# Tuning a minibinder against an ASCH domain protein

The target is an ASCH domain-containing protein from the TACK group of archaea; the sequence here may be just one domain of it. Its site combines strands, helices and loops, with many lysines and arginines among aromatic and aliphatic side chains.

Target sequence: MAGRKPLNFSKEYKQKILSGEKRSTIRLRTSLKLGEIVEVNVGGEKIGTAQIVKVERKRLEQLTDNDARQDGFRNVKELLRALRKHYGKLPRNAEVYILGFKFKAKGRRRKKG

Starting minibinder, 71 residues: QPLPKVDFDSEEFRAFRRLLNALTLEAEAAGIELTDEVLEAIAERAYEKFPEFGPYSREEIAYFLDDYGPV

Backbone model:
Amino acid sequence: MAGRKPLNFSKEYKQKILSGEKRSTIRLRTSLKLGEIVEVNVGGEKIGTAQIVKVERKRLEQLTDNDARQDGFRNVKELLRALRKHYGKLPRNAEVYILGFKFKAKGRRRKKG
Amino acid sequence: QPLPKVDFDSEEFRAFRRLLNALTLEAEAAGIELTDEVLEAIAERAYEKFPEFGPYSREEIAYFLDDYGPV
């Protein structure tokens, strides 16, 4: 049975996701849709779930410092450096998807109130 | 089916994944739908360059394509 789709991250982003500093991810392709609940894995370990709250398509050149900050980077230069590290050189006309998400940790404390 | 046990941060796996990514981008640019058959063909091309990986199932290839070590 196809359960929830995964949303996978390199292990280096675990703390930024847990802290809420990283609230988006940038992918070259996605089948995820607005409102969808996904399983969040970091380095192959499930750490919780997330609801997709934004699906935005941009050309790589249109990424901004605001996009970078939501993604957990200081600015677009650092974001682009990380993209190149993980993906290598991308076509000039590449489009990317910005997936904004609200993360819920597995077994995290219940909300008071 | 369980997730594949690979070190996503290894240089070898990153190179393999970059090739998978490049082949899917090429197919998408040509208007080719990424069906199971197309994904298998893409995987076969990647194995030629990286014979230490695979064979992987369709589900595992899809998983690798979704997990680009996101930023």

Every structure and binding change below is computed, and none is measured. Each step makes substitutions in the running best binder and is compared with it.

## Step 1: D66P

Problem: Does D66P weaken or strengthen the predicted association?

Solution: It weakens it in the model. The binder's Asp66 only grazes the target's Arg27 and Arg29, and the variant has no reliable pose. Proline lacks a backbone NH and may disturb this part of helix 3.

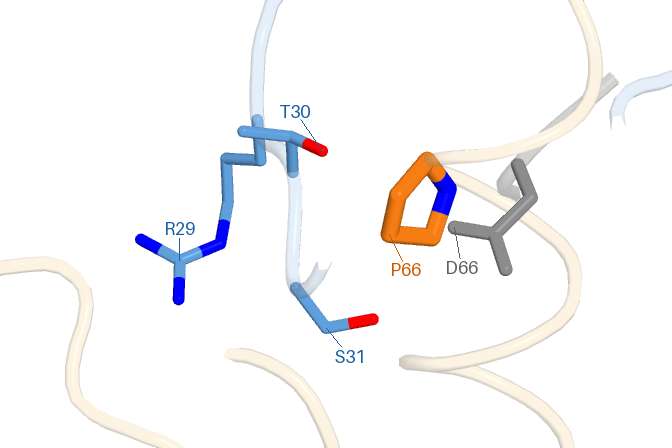
D66P near the target's Arg29, Thr30 and Ser31, with the old side chain gray, the new one orange and target residues blue. Dashes in these pictures mark polar contacts in a single prediction; the text goes by what most predictions agree on, which may be fewer bonds.

## Step 2: R18L, Y68R and G69D

Problem: Would R18L, Y68R and G69D help or hurt the predicted interaction?

Solution: Hurt. The binder's Arg18 hydrogen-bonds to the target's Lys85 backbone, Tyr68 rests against the target's Leu28 and Tyr87, and Gly69 has no steady partner. The variant cannot be placed with confidence, so the cause is unclear.

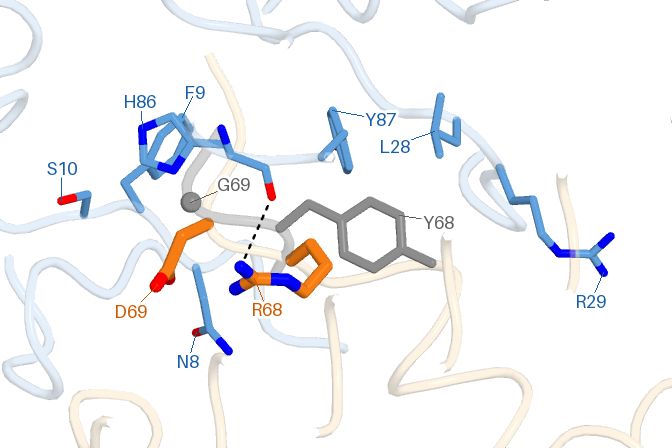
Y68R and G69D with the target's Asn8, Leu28 and Tyr87.

## Step 3: E28Q and L34Q

Problem: Do E28Q and L34Q weaken predicted binding?

Solution: Yes. The binder's Glu28 forms a salt bridge with the target's Arg29, which Leu34 merely brushes. Neutral glutamine cannot keep that bridge, a plausible cost, though the new pose is too uncertain to tell.

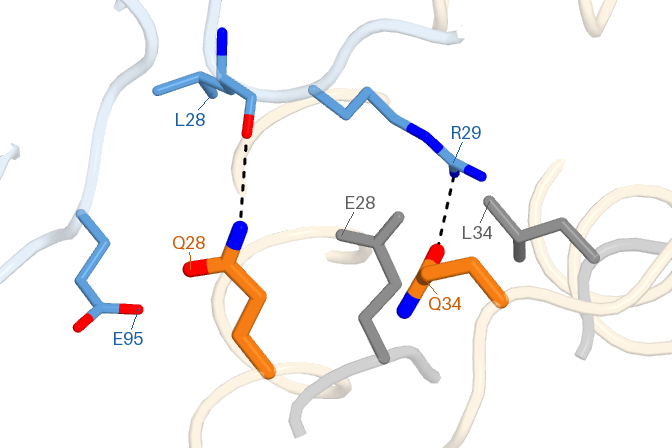
E28Q and L34Q with the target's Leu28 and Arg29.

## Step 4: E28L and Y63R

Problem: Do E28L and Y63R leave the binder better or worse off?

Solution: Worse, by prediction, with no dependable pose. Leucine removes the charge facing the target's Arg29, and arginine replaces a ring lying against the target's Asn8. Either could matter.

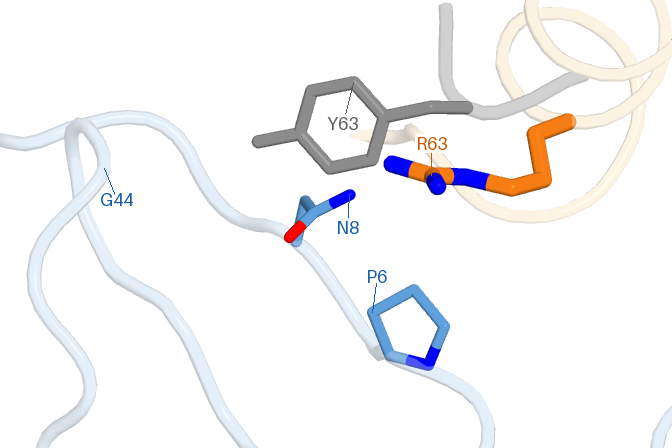
Y63R with the target's Pro6, Asn8 and Gly44.

## Step 5: Y63Q and G69Y

Problem: With Y63Q and G69Y, is predicted binding tighter or looser?

Solution: Neither; it is about equal. Binder position 63 shifts from the target's Asn8 to Pro6, while the new Tyr69 meets the target's Arg27, Arg29 and Tyr87. These added contacts bring no net gain, so the starting design stays.

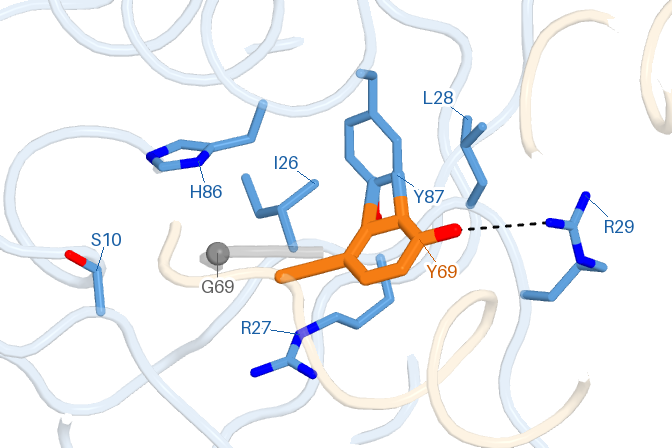
G69Y with the target's Arg27, Arg29 and Tyr87.

## Step 6: R14F and P70G

Problem: Would the binder bind better or worse after R14F and P70G?

Solution: Better, the model says, and both carry forward. The binder's Arg14 sits near the target's like-charged Lys85, whereas Phe14 lies against Lys85 and His86 without that repulsion. Gly70 gives up proline's contact with the target's Phe9 but may let the tail settle more freely. Neither substitution is tested alone.

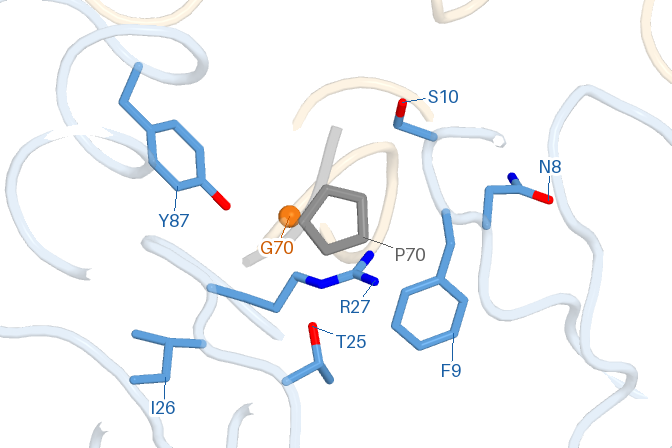
P70G with the target's Phe9, Ile26 and Tyr87.

## Step 7: F14M and E28R

Problem: Do F14M and E28R weaken or strengthen the predicted association?

Solution: They weaken it. The binder's Met14 hardly reaches the target's Lys85 and loses His86. Arg28 replaces the salt bridge with a positive charge near the target's Arg29. Both plausibly contribute.

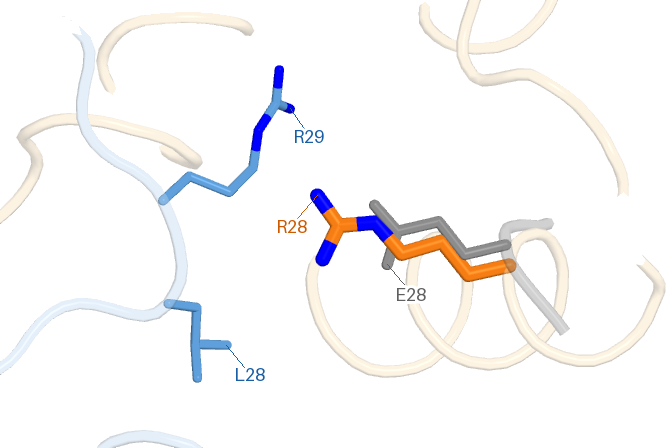
E28R with the target's Leu28 and Arg29.

## Step 8: P2L and D9Y

Problem: Would P2L and D9Y help or hurt the predicted interaction?

Solution: Hurt. Binder position 2 has no steady contact either way. Tyr9 still touches the target's Lys11 but loses aspartate's hydrogen bonds to Ser10 and the Lys11 backbone, which may outweigh relief from the target's negative Glu12.

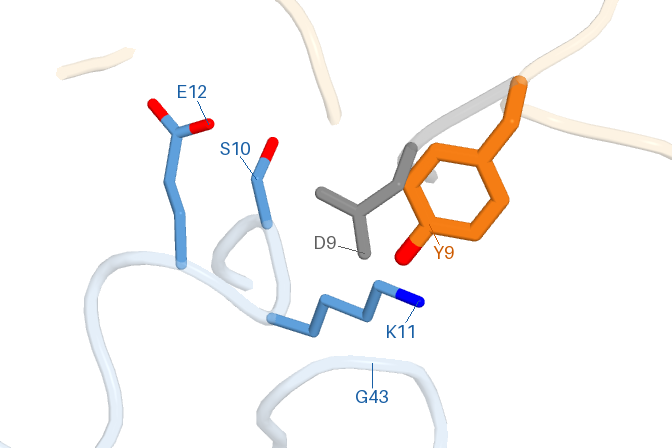
D9Y with the target's Ser10, Lys11 and Glu12.

## Step 9: D9V and V71I

Problem: Do D9V and V71I weaken predicted binding?

Solution: Yes, and the pose becomes unreliable. The binder's Val9 cannot make aspartate's side-chain hydrogen bonds. Isoleucine enlarges the terminal Val71, which occupies a target pocket of Tyr13, Phe73, Ala82, Leu83 and His86. Their effects cannot be separated here.

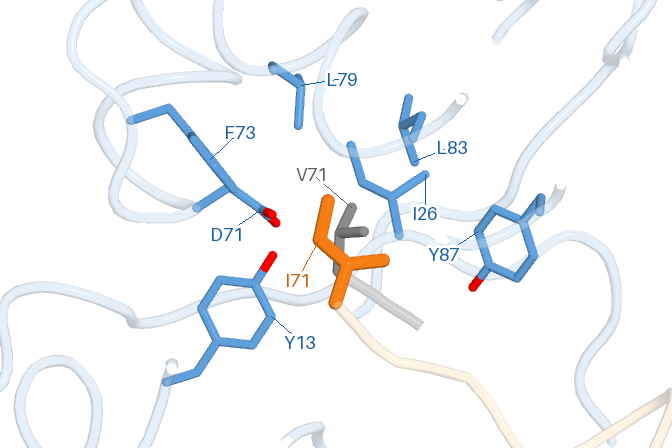
V71I with the target's Tyr13, Phe73 and Leu83.

## Step 10: F14K and G70P

Problem: Do F14K and G70P leave the binder better or worse off?

Solution: Worse, as computed. The binder's Lys14 has no lasting contact where phenylalanine lies against the target's Lys85 and His86. Pro70 does touch His86, but may stiffen the tail unhelpfully.

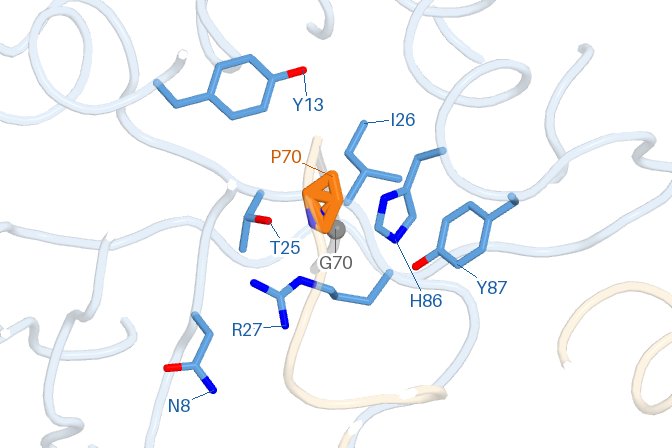
G70P with the target's Ile26, His86 and Tyr87.

## Step 11: F14R, E28D and L65F

Problem: With F14R, E28D and L65F, is predicted binding tighter or looser?

Solution: Looser. The binder's Arg14 only skims the target's Lys85. Asp28 keeps its charge but loses the bridge to the target's Arg29, suggesting that reach matters too. Phe65, like leucine, scarcely meets Arg29.

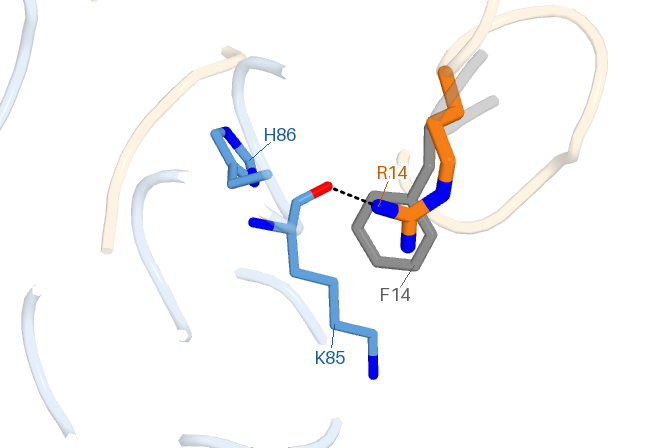
F14R with the target's Lys85 and His86.

## Step 12: D67F

Problem: Would the binder bind better or worse after D67F?

Solution: Better, by prediction, so it joins the running best. The binder's Asp67 hydrogen-bonds to the target's Thr30 and Ser31. Phe67 instead lies against the target's Lys5 and Pro6, keeping a backbone hydrogen bond to Arg27 and adding one to Asn8. The binder's Gly69 and Gly70 gain backbone bonds too. The ring probably suits the nonpolar surfaces of proline and the lysine stem.

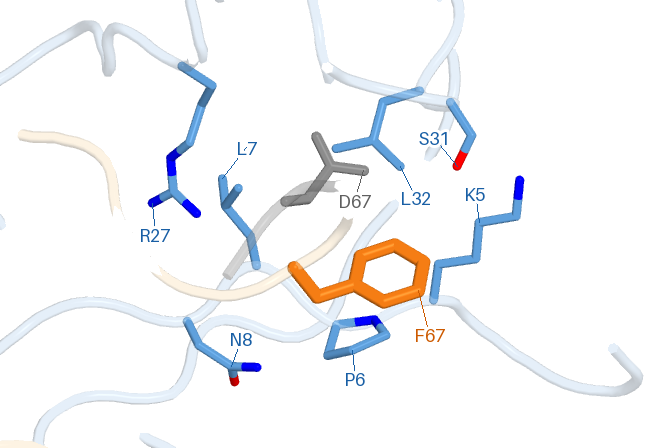
D67F with the target's Lys5, Pro6, Asn8 and Arg27.

## Step 13: F67W and V71D

Problem: Do F67W and V71D weaken or strengthen the predicted association?

Solution: They weaken it greatly. The binder's Trp67 keeps the target's Lys5 but trades Pro6 for Ser31 and Leu32. Asp71 loses the target's Phe73, Ala82 and His86, plus backbone bonds to Thr25 and Ile26. A charge in this largely nonpolar pocket is the likelier cause, though it is not isolated.

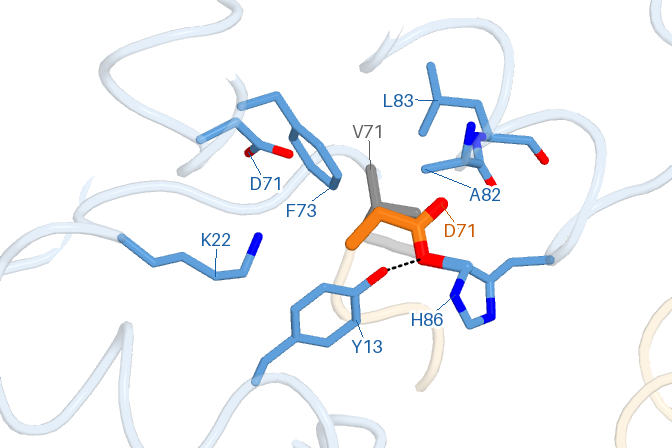
V71D with the target's Tyr13, Phe73 and Leu83.

## Step 14: V71I

Problem: Would V71I alone help or hurt the predicted interaction?

Solution: Hurt. The binder's Ile71 keeps the pocket contacts and adds the target's Tyr87, but its backbone exchanges bonds to Lys22 and Ile26 for one to Arg27. The binder's Gly69 and Gly70 also lose their bonds to Arg27 and Tyr87, with Gly70 turning to Ser10. In this setting, the extra bulk may shift the tail unfavorably.

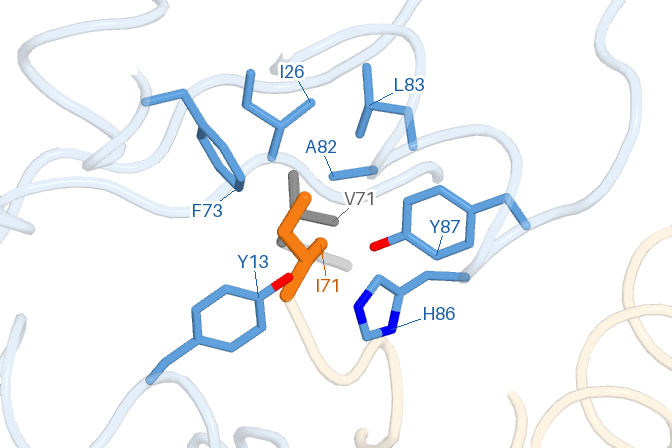
V71I with the target's Ile26, Phe73 and Tyr87.

## Step 15: Y68N and V71I

Problem: Do Y68N and V71I weaken predicted binding?

Solution: Yes. The binder's Ile71 sits much as it does in step 14, while Asn68 gives up tyrosine's contact with the target's Asn8. The binder's Asp9 also loses its bond to the target's Ser10. Since V71I already fares worse alone, asparagine's share is unclear.

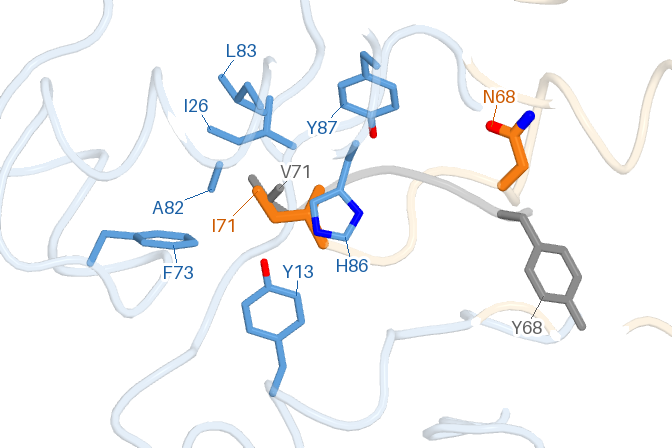
Y68N and V71I with the target's Tyr13, His86 and Tyr87.

## Step 16: L34Q and G70Q

Problem: Do L34Q and G70Q leave the binder better or worse off?

Solution: Far worse, in the model. Binder position 34 remains peripheral. Gln70 touches the target's Ser10 and His86 but loses glycine's backbone bond to Tyr87, and the binder's Val71 slips away from the target's Tyr13. A side chain at 70 may crowd the tail.

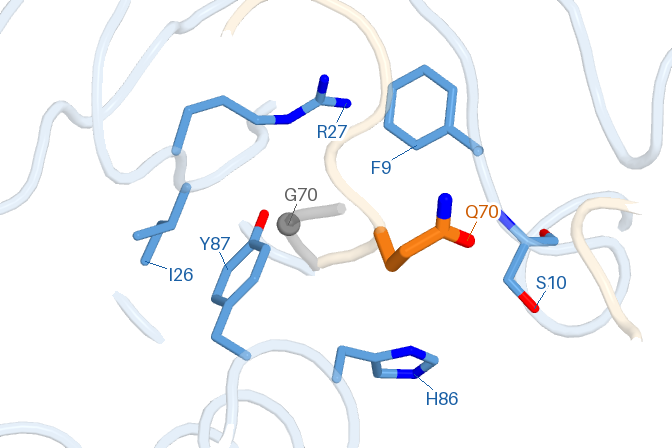
G70Q with the target's Ser10, His86 and Tyr87.

## Step 17: F8Q, D66E and V71I

Problem: With F8Q, D66E and V71I, is predicted binding tighter or looser?

Solution: Tighter, and all three carry forward. The binder's Glu66 hydrogen-bonds to the target's Ser31 and rests on Thr30, where the shorter aspartate makes only glancing contact. Gln8 brushes the target where Phe8 has no steady partner, Ile71 again reaches the target's Tyr87, and the binder's Arg17 gains a bond to the His86 backbone. As V71I alone fares worse, its companions presumably supply the gain or change how it fits.

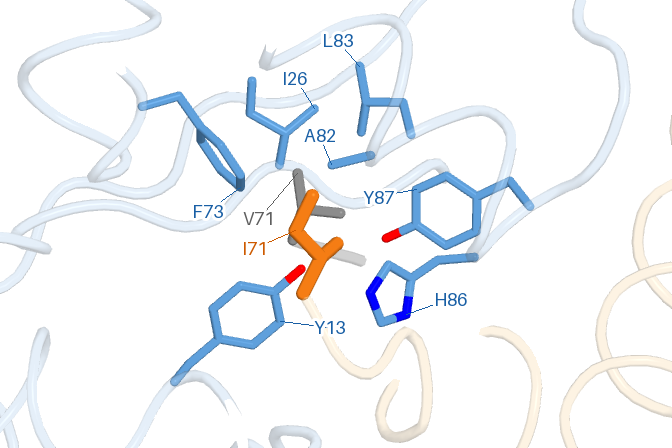
V71I with the target's Phe73, Leu83 and Tyr87.

## Step 18: T24A and Y68N

Problem: Would the binder bind better or worse after T24A and Y68N?

Solution: Better, by prediction, and both are kept. Binder position 24 hardly meets the target's Arg29 either way. Asn68 now hydrogen-bonds to the target's Asn8, as does the binder's Tyr63. Asn68 lacks that bond in step 15, so its value may depend on its surroundings, and T24A may also contribute.

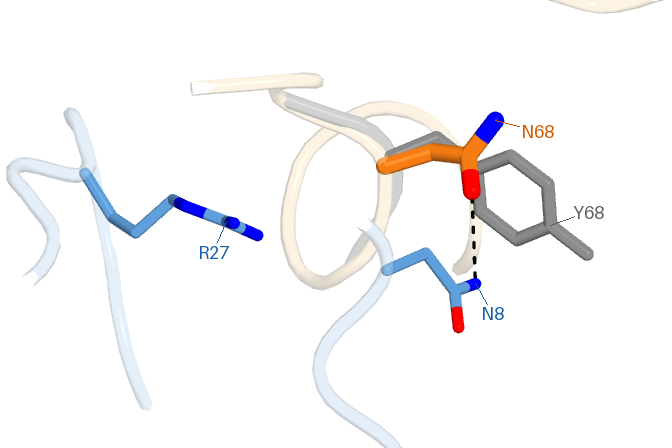
Y68N with the target's Asn8 and Arg27.

## What this target wants

The overall best carries F8Q, R14F, T24A, D66E, D67F, Y68N, P70G and V71I. It is predicted to bind far better than the starting design, with a confidently modelled interface.

Final sequence: QPLPKVDQDSEEFFAFRRLLNALALEAEAAGIELTDEVLEAIAERAYEKFPEFGPYSREEIAYFLEFNGGI

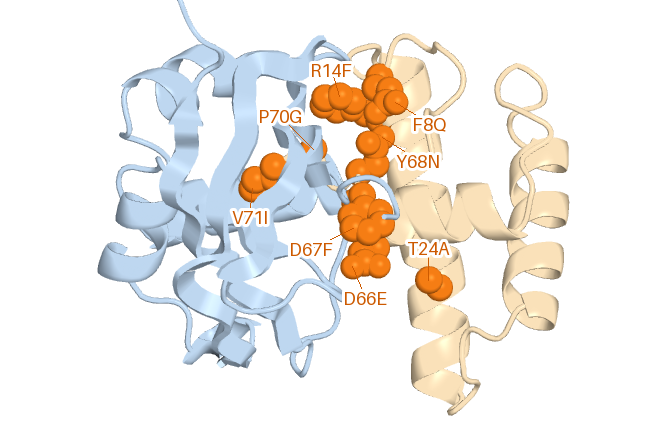
The final complex, with the target pale blue, the binder pale orange and side chains that differ from the start as orange spheres.

The predictions favor a binder whose tail ends in an aliphatic side chain at 71, filling the target's pocket around Tyr13, Phe73 and Leu83. Valine fits, and isoleucine comes out ahead only in combination. Glycine at 70 accompanies backbone bonding to the target's Asn8 and Ser10. Phenylalanine at 67, against the target's Lys5 and Pro6, is the one gain shown in isolation.

Other preferences rest on combined substitutions. On the binder's first helix, the predictions favor phenylalanine at 14 beside the target's Lys85 and His86, arginine at 18 for the Lys85 backbone, and glutamate at 28 to reach Arg29. Elsewhere they favor aspartate at 9 near the target's Lys11, glutamate at 66 for Ser31, and hydrogen-bonding side chains at 63 and 68 for Asn8.

They disfavor proline at 66, and designs with a positive charge at 14, a shortened or nonacidic residue at 28, proline or glutamine at 70, or aspartate in the pocket at 71.